Student: What is the target, and how does the starting design sit on it?

The target is phosphoglycerate mutase: MPKLVLVRHGQSEWNEKNLFTGWVDVRLSETGQKEAKRAGELLKEAGINVDVLHTSKLSRAIQTANIALDAADQLYVPVKRSWRLNERHYGALQGKDKAQTLEAYGQEKFQIWRRSFDVPPPKIDPKDEYSQVGDRRYADVDPAVVPLTESLALVIDRLLPYWQDEIAGDLLAGKVVLIAAHGNSLRALVKHLDNISDEDIAGLNIPTGIPLVYELDENLKPTKPSYYLDPEAAAAGAAAVAAQGQKK

The starting binder is a nanobody: QVQLQESGGGSVQAGGSLKLSCAASGRDFSNYNIGWFRQAPGQDREFVATIFRFGVTVYADSVKGRFTISRDNAKNTGYLQMNSLKPEDTAVYYCAATYGLIYPSEEAYRYWGQGTQVTVSS

Here is the predicted structure of the unmutated complex.
């Protein structure tokens, strides 16, 4: 039976500083590195042997995967990287302080940009220091496709072809697949796997560093509800993520 | 879409027990978190318990040790076993559901039942 394991990268330096990150390439904090190591320990304790890693082009996801696989004694597994697994591009918000953005624009607009399915943040200026226009990392991507902003709907649109063309092939070949990626890109994938409505996806929060396991049938449909390797930590972590910038 | 219906409410003397059910229809709830809330006359609705889709449970301090939340995904139903009931447990009990990993605040839940009355006599 195909098995799929999802891991959101550990805390980044900019998560620690409460900054919108998106496609800006930042590294894991020391806390994030510990979370990544714990993820690998959970994989090992569960007896999960990974056949292939898929990850994004962003350092924090790559670091998380490498640290986790190292902790699980599986650093040797093949790796595929794709921009299609990158985090949601936050447009002009990239690099901005989340608390200052909330103060400047108010709660209503802030929540629309953070949680809305189809409303993207304002476009980033292509010349901005946090723009990816002209970035060598994406030299093999059509420049017209490199985003200046994204909604969750747009993340789904660029992610699903990679799922269909690359990840699904590995799963159908009987491989155990690990995906190390980001909050919004994993929300996009979970939406697809669990057939979650546009309205319901707004409530989904992905905790950092806790492996989420899908057991799939021959049509790549879940045979049972997905499960975390550390469900107590996932419950606590989800509450912490939900509190960021949307205190009730 | 999703519809929730509570049952099992009623009257009981202090120290007694009741089991509430929350039957879901319209889609499979195995990927949803299920919560229970209650509202006494003249008071705000308060959180009672949540069971996450992956089985972790959270309880309000006022009910810990007396109430047990559970679910049966095959029957698309959630349950609240209420033991050692007290007069202050008297309220309308509401079942609620939402997808995701959301801390159990009232605003986190998208789908709500109509409520079932629980009355605990001295």
């Amino acid at each position: 039976m195909p098995k799929l394991v999802l891991v959101r990268h550990g805390q980044s330096e900019w998560n620690e500083k409460n900054l919108f990150t998106g496609w800006v390439d930042v590294r894991l904090s020391e806390t994030g590195q510990k979370e990544a190591k714990r993820a690998g320990e959970l994989l090992k304790e569960a007896g999960i042997n990974v056949d292939v890693l898929h990850t994004s082009k962003l350092s924090r996801a790559i670091q998380t995967a490498n640290i986790a696989l190292d902790a699980a004694d599986q650093l040797y597994v093949p790796v595929k990287r794709s921009w299609r697994l990158n985090e949601r591009h936050y447009g002009a918000l990239q690099g901005k302080d989340k608390a200052q953005t909330l103060e400047a624009y108010g709660q209503e607009k802030f929540q629309i940009w953070r949680r809305s399915f189809d409303v993207p943040p304002p476009k980033i200026d292509p010349k901005d220091e946090y723009s990816q226009v002209g970035d060598r990392r994406y030299a093999d991507v059509d420049p017209a496709v490199v985003p200046l902003t994204e909604s969750l709907a747009l993340v789904i649109d660029r992610l699903l072809p990679y799922w269909q063309d690359e990840i699904a092939g590995d799963l159908l070949a009987g491989k155990v697949v690990l995906i190390a990626a980001h909050g919004n890109s994993l929300r996009a994938l979970v939406k697809h796997l669990d057939n979650i409505s546009d309205e319901d996806i707004a409530g989904l929060n992905i905790p950092t560093g806790i492996p989420l396991v899908y057991e799939l049938d021959e049509n790549l449909k879940p045979t049972k509800p997905s499960y975390y390797l550390d469900p107590e930590a996932a419950a606590a972590g989800a509450a912490a993520v939900a509190a960021q910038g949307q205190k009730k | 879409q999703v519809q929730l219906q509570e049952s099992g409410g009623g009257s009981v003397q202090a120290g007694g027990s009741l089991k509430l059910s929350c039957a879901a229809s319209g889609r499979d709830f195995s990927n949803y978190n299920i919560g229970w809330f209650r509202q006494a006359p003249g008071q705000d609705r308060e959180f009672v318990a949540t069971i996450f889709r992956f089985g972790v449970t959270v309880y309000a301090d006022s009910v810990k040790g007396r109430f047990t939340i559970s679910r049966d995904n095959a029957k698309n139903t959630g349950y609240l076993q209420m033991n050692s009931l007290k007069p202050e447990d008297t309220a309308v009990y509401y079942c609620a559901a939402t997808y995701g990993l959301i801390y159990p605040s009232e605003e986190a839940y998208r789908y709500w039942g109509q409520g079932t009355q629980v009355t605990v006599s001295s």

Tutor: The structures and binding outcomes here are all computer predictions, not measurements. Numbering runs sequentially along each chain, without an antibody scheme.

The binder's CDR1 meets the target's helical residue D200 through R27 and Y32. CDR2 lies against the S226–Y228 loop and the helix bearing P231 and A235. CDR3 spans D194 to P207 and reaches A238 and A239.

Student: In CDR2, the binder's R53 hydrogen-bonds to the target's S226. What happens to binding with R53Y?

Tutor: Predicted binding increases. Tyrosine keeps a hydrogen bond to S226 and adds packing on P225, though R110 loses its salt bridge to the target's D200. A ring against proline plausibly explains the gain. This mutant becomes the current lead.

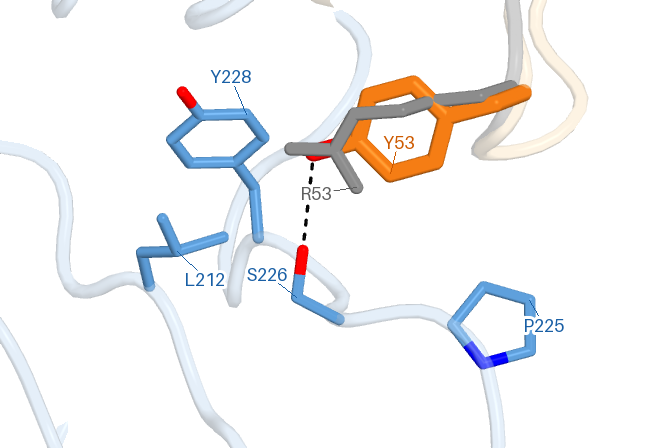
R53Y near target P225 and S226, with the old side chain gray, the new one orange and target residues blue. These views use one predicted model apiece and draw its polar contacts as dashes; the text follows the consensus of the predictions, so the two can differ.

Student: Is Y53L, replacing that ring on P225 and S226, beneficial, detrimental or neutral?

Tutor: Strongly detrimental in the prediction, with no reliable pose emerging. Leucine probably lacks the reach and hydrogen bonding this spot favors. Y53 stays.

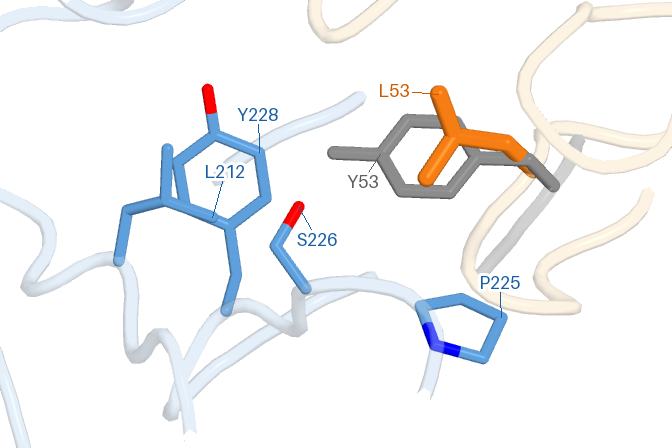
Y53L near target P225, S226 and Y228.

Student: CDR1's Y32 hydrogen-bonds to the target's D200. How would Y32E change engagement?

Tutor: Modelled engagement is essentially unchanged, so the swap isn't kept. Glutamate finds no lasting partner, and the binder's R27 and Y111 also release D200. New contacts, including Y103 pairing backbones with the target's G203, may compensate.

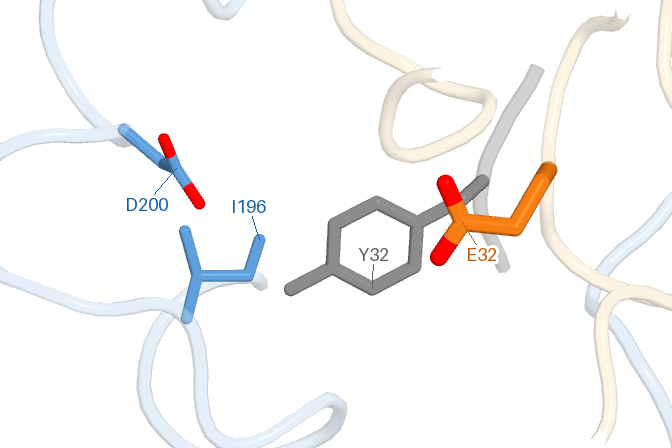
Y32E near target I196 and D200.

Student: CDR3's Y99 hydrogen-bonds to the target's D194 and rests on I196, D200 and L204, while Y53 holds P225 and S226. Is Y53L/Y99I worth synthesizing for tighter binding?

Tutor: No, it is predicted to bind far worse, without a dependable pose. Y53L did that alone, so we can't judge Y99I.

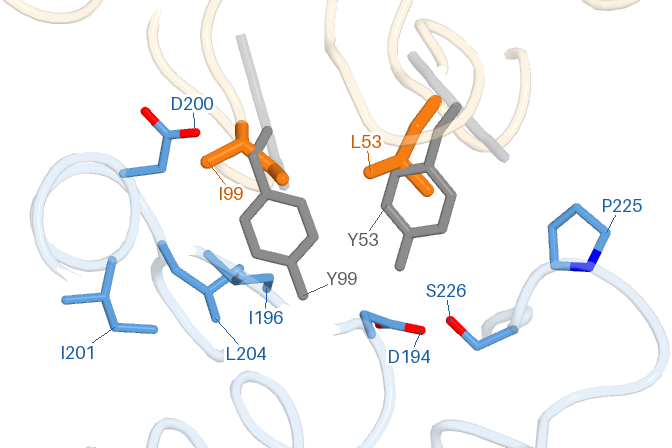
Y53L/Y99I near target D194, I196, P225 and S226.

Student: CDR3's L101 lies against the target's N205, P207, Y228, A234 and A238. True or false: L101I would cost some binding.

Tutor: True, predicted binding drops. Isoleucine only grazes V190, L212 and Y228, and Y99 slips off the target's L204. Branching next to the backbone may fit this largely hydrophobic patch poorly.

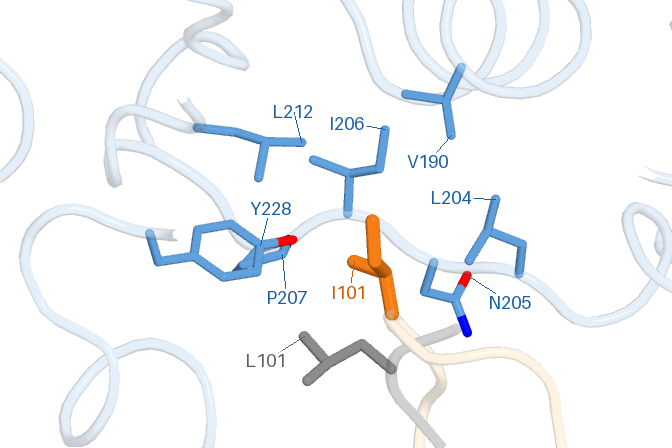
L101I near target V190, L212 and Y228.

Student: CDR2's F54 covers the target's Y228, P231 and A235. What happens with F54V?

Tutor: Computed binding decreases sharply, and the pose becomes uncertain. Valine is probably too small to bridge that loop and helix. F54 stays.

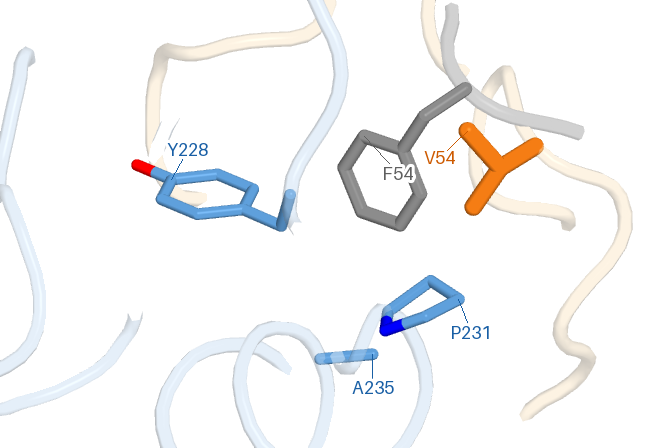
F54V near target Y228, P231 and A235.

Student: CDR1's S30 just brushes the target's P225. Which label fits S30V?

Tutor: Neutral, as predicted, and it isn't adopted. Valine settles against P225, but contacts are traded elsewhere: R110 regains its salt bridge to the target's D200 while R27 and Y32 let go.

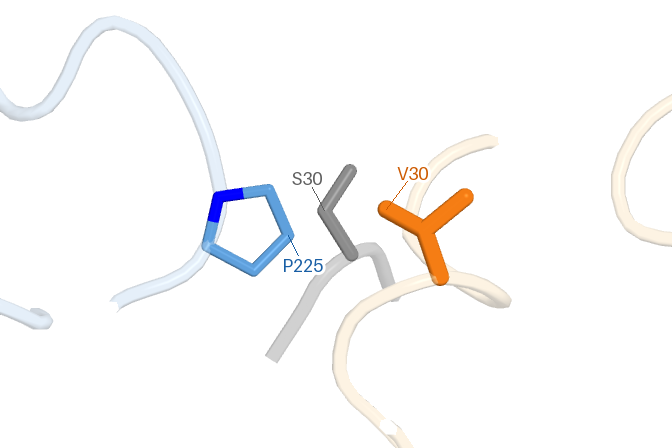
S30V beside target P225.

Student: CDR3's Y111 rests on the target's D200 and hydrogen-bonds to it, while S30 skims P225. How would S30V/Y111M affect engagement?

Tutor: It weakens modelled engagement. Methionine makes no persistent contact, and valine only skims P225. Since S30V alone was neutral, Y111M is the likelier cause. Yet Y32E shed the same Y111 contacts harmlessly, so their loss isn't a full explanation.

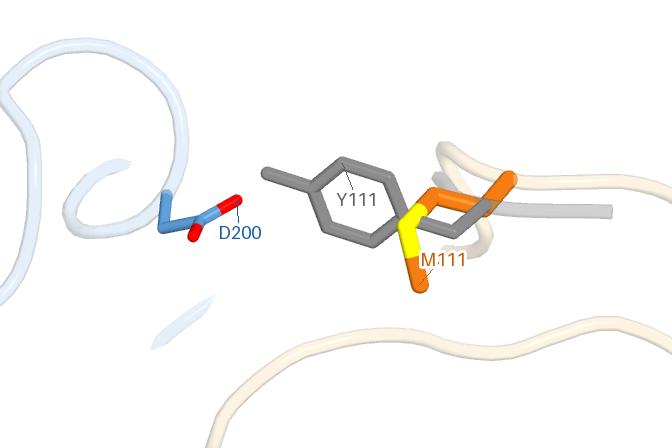
Y111M beside target D200.

Student: CDR3's R110 hydrogen-bonds to the backbone of the target's E199. Is R110E worth making?

Tutor: Probably not; predicted binding looks unchanged. Glutamate sits near the like-charged D200, which loses its bonds to the binder's R27, Y32 and Y111. Added packing, including I102 on D200, may offset that. R110 stays.

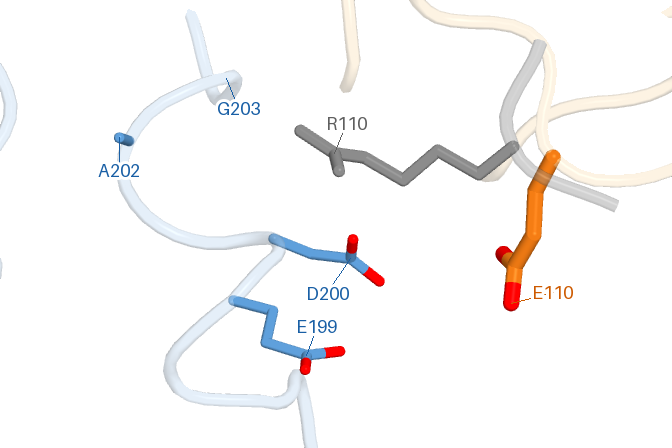
R110E near target E199 and D200.

Student: Back to Y32 and its hydrogen bond to the target's D200. True or false: Y32W would cost binding.

Tutor: False; computed binding is retained. Tryptophan leans on D200 instead, and R27 loses its salt bridge there. As with Y32E, the hydrogen bond seems dispensable. The current lead still carries only R53Y.

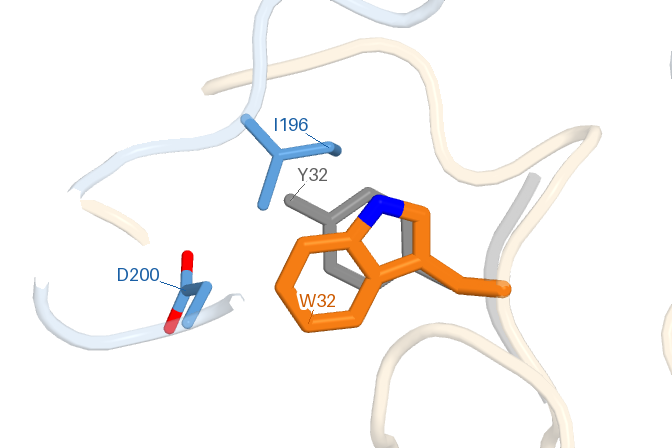
Y32W near target I196 and D200.

Student: CDR1's N31 lightly touches the target's D194, P225 and S226, and CDR2's F52 sits on A235. What happens with N31Y/F52W?

Tutor: Predicted binding increases, making this the current lead. Y31 lies on K224 and P225 and hydrogen-bonds to K224's backbone, while W52 stays on A235. The pose shifts: R110 forms a salt bridge with the target's D200, R27 and Y32 release it, and Y103 pairs backbones with G203. Extra aromatic surface may help, but neither swap can be credited separately.

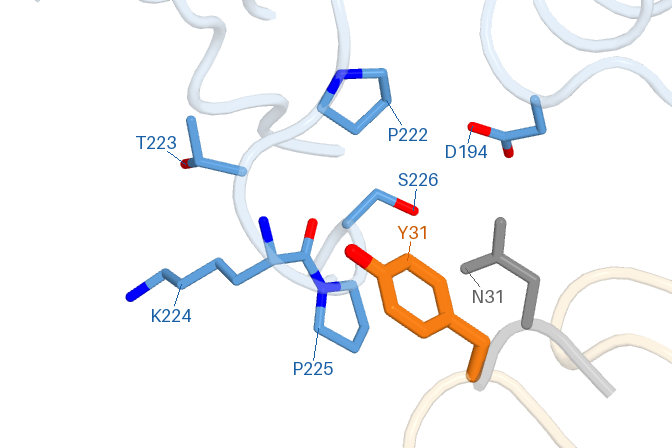
N31Y near target K224, P225 and S226.

Student: R110 now forms salt bridges with the target's E199 and D200. Is R110V beneficial, detrimental or neutral?

Tutor: Highly detrimental in the model. Valine hardly reaches D200, and Y31 loses its bond to the target's K224. R110E was tolerated earlier, but arginine had no salt bridges in that lead. The shifted pose seems to depend on them.

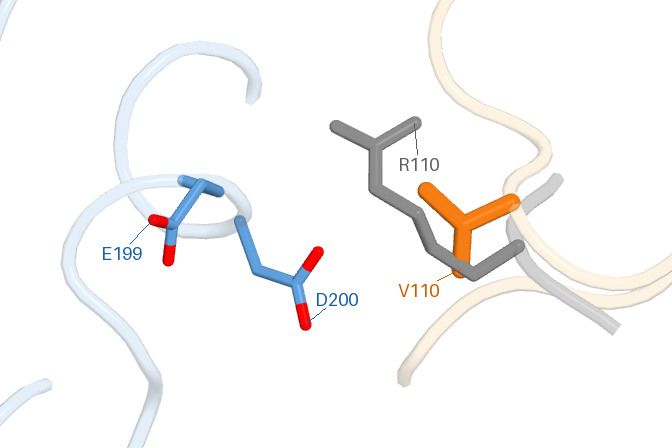
R110V near target E199 and D200.

Student: Y53 now lies on the target's P225 and S226, bonding to the latter's backbone. How would Y53S change engagement?

Tutor: It is predicted to weaken engagement. Serine holds no stable contact, Y31 loses its bond to the target's K224, and F54 leaves A235. A hydroxyl apparently needs tyrosine's ring to reach this loop.

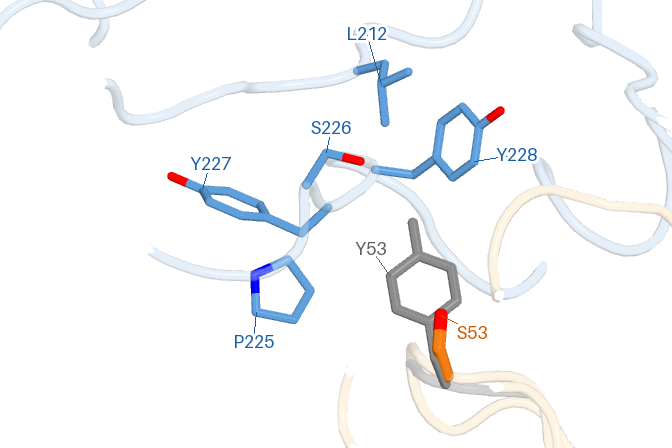
Y53S near target P225, S226 and Y228.

Student: Y31 rests on the target's K224 and P225, with that hydrogen bond to K224's backbone. Is Y31W worth synthesizing?

Tutor: Yes, likely worth it: predicted binding improves, and this mutant becomes the current lead. Tryptophan gives up the hydrogen bond but covers P222 as well as K224 and P225. Broader packing on this proline-rich loop seems to outweigh both that loss and L101 leaving the target's Y228.

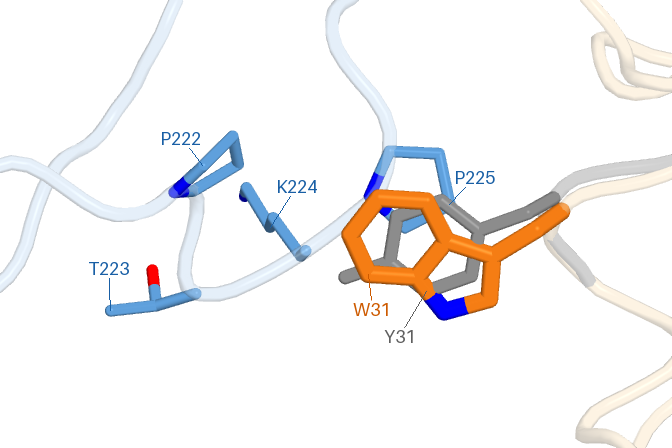
Y31W near target P222, K224 and P225.

Student: CDR3's I102 nestles against the target's I196, D200, G203 and L204. True or false: I102L would cost binding.

Tutor: False; modelled binding holds. Leucine keeps all those contacts except G203, suggesting either hydrophobic shape fits. With no gain, I102 stays.

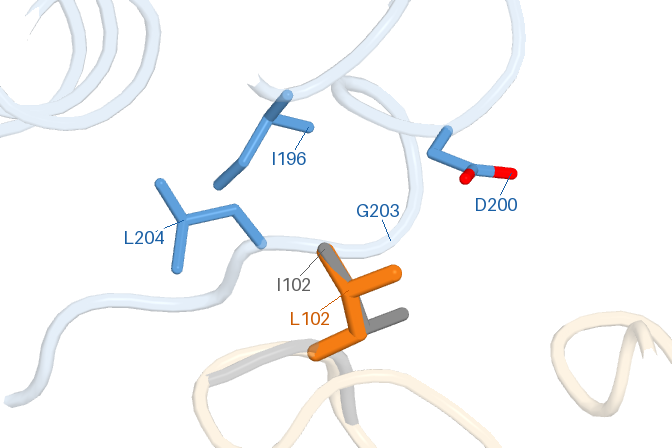
I102L near target I196, D200, G203 and L204.

Student: Y99 now lies against the target's D194 and I196, hydrogen-bonding to D194. What happens with Y99W?

Tutor: Predicted binding stays put. Tryptophan reproduces the packing and the hydrogen bond, presumably through its ring NH, and L101 regains the target's Y228. Y99 is retained.

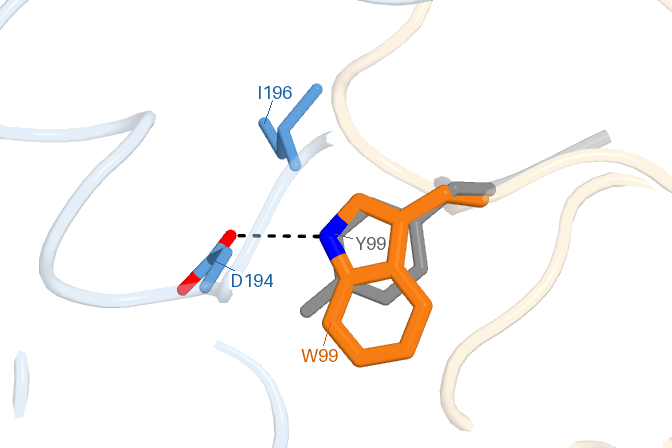
Y99W near target D194 and I196.

Student: L101 now rests on the target's L212. Which label fits L101R?

Tutor: Detrimental, by a large predicted margin. Arginine reaches V190, L212 and Y228 and hydrogen-bonds to S226 and Y228, but Y53 loses packing on S226 and I102 on I196. Burying a charge among hydrophobic residues probably costs more than the new bonds repay.

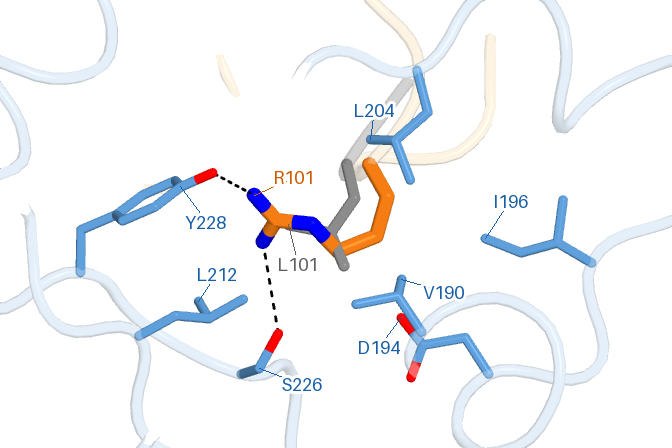
L101R near target V190, L212, S226 and Y228.

Student: Which design is best overall?

Tutor: The one carrying N31W/F52W/R53Y, predicted to bind far better than the start, with a confidently modelled interface.

Its sequence is: QVQLQESGGGSVQAGGSLKLSCAASGRDFSWYNIGWFRQAPGQDREFVATIWYFGVTVYADSVKGRFTISRDNAKNTGYLQMNSLKPEDTAVYYCAATYGLIYPSEEAYRYWGQGTQVTVSS

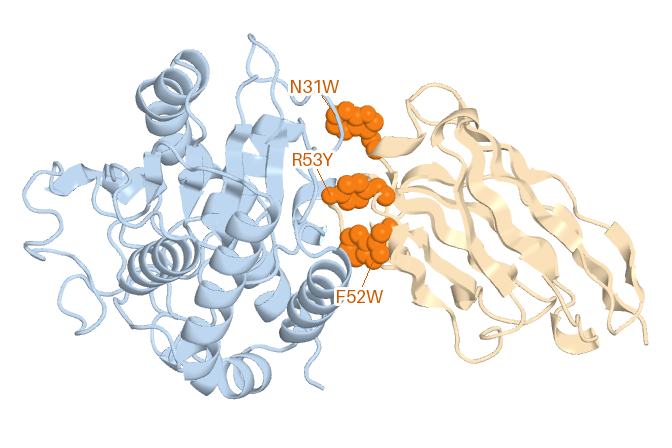
The final complex, with the target pale blue, the binder pale orange and side chains differing from the start as orange spheres.

Student: So what does this target want from a binder?

Tutor: The predictions favor aromatic rings along the target's P222–Y228 loop and the following helix: tryptophan at binder position 31, tyrosine at 53 and phenylalanine at 54. W52 also sits on that helix, though its own contribution is unresolved.

In CDR3, they favor leucine at 101, isoleucine or leucine at 102, and a hydrogen-bonding aromatic at 99 facing the target's D194. In the final pose, arginine at 110 suits the acidic E199 and D200. Positions 30 and 32 tolerated the swaps tried.

They argue against smaller, nonaromatic side chains at 53 or 54, isoleucine or arginine at 101, valine at 110, and probably methionine at 111.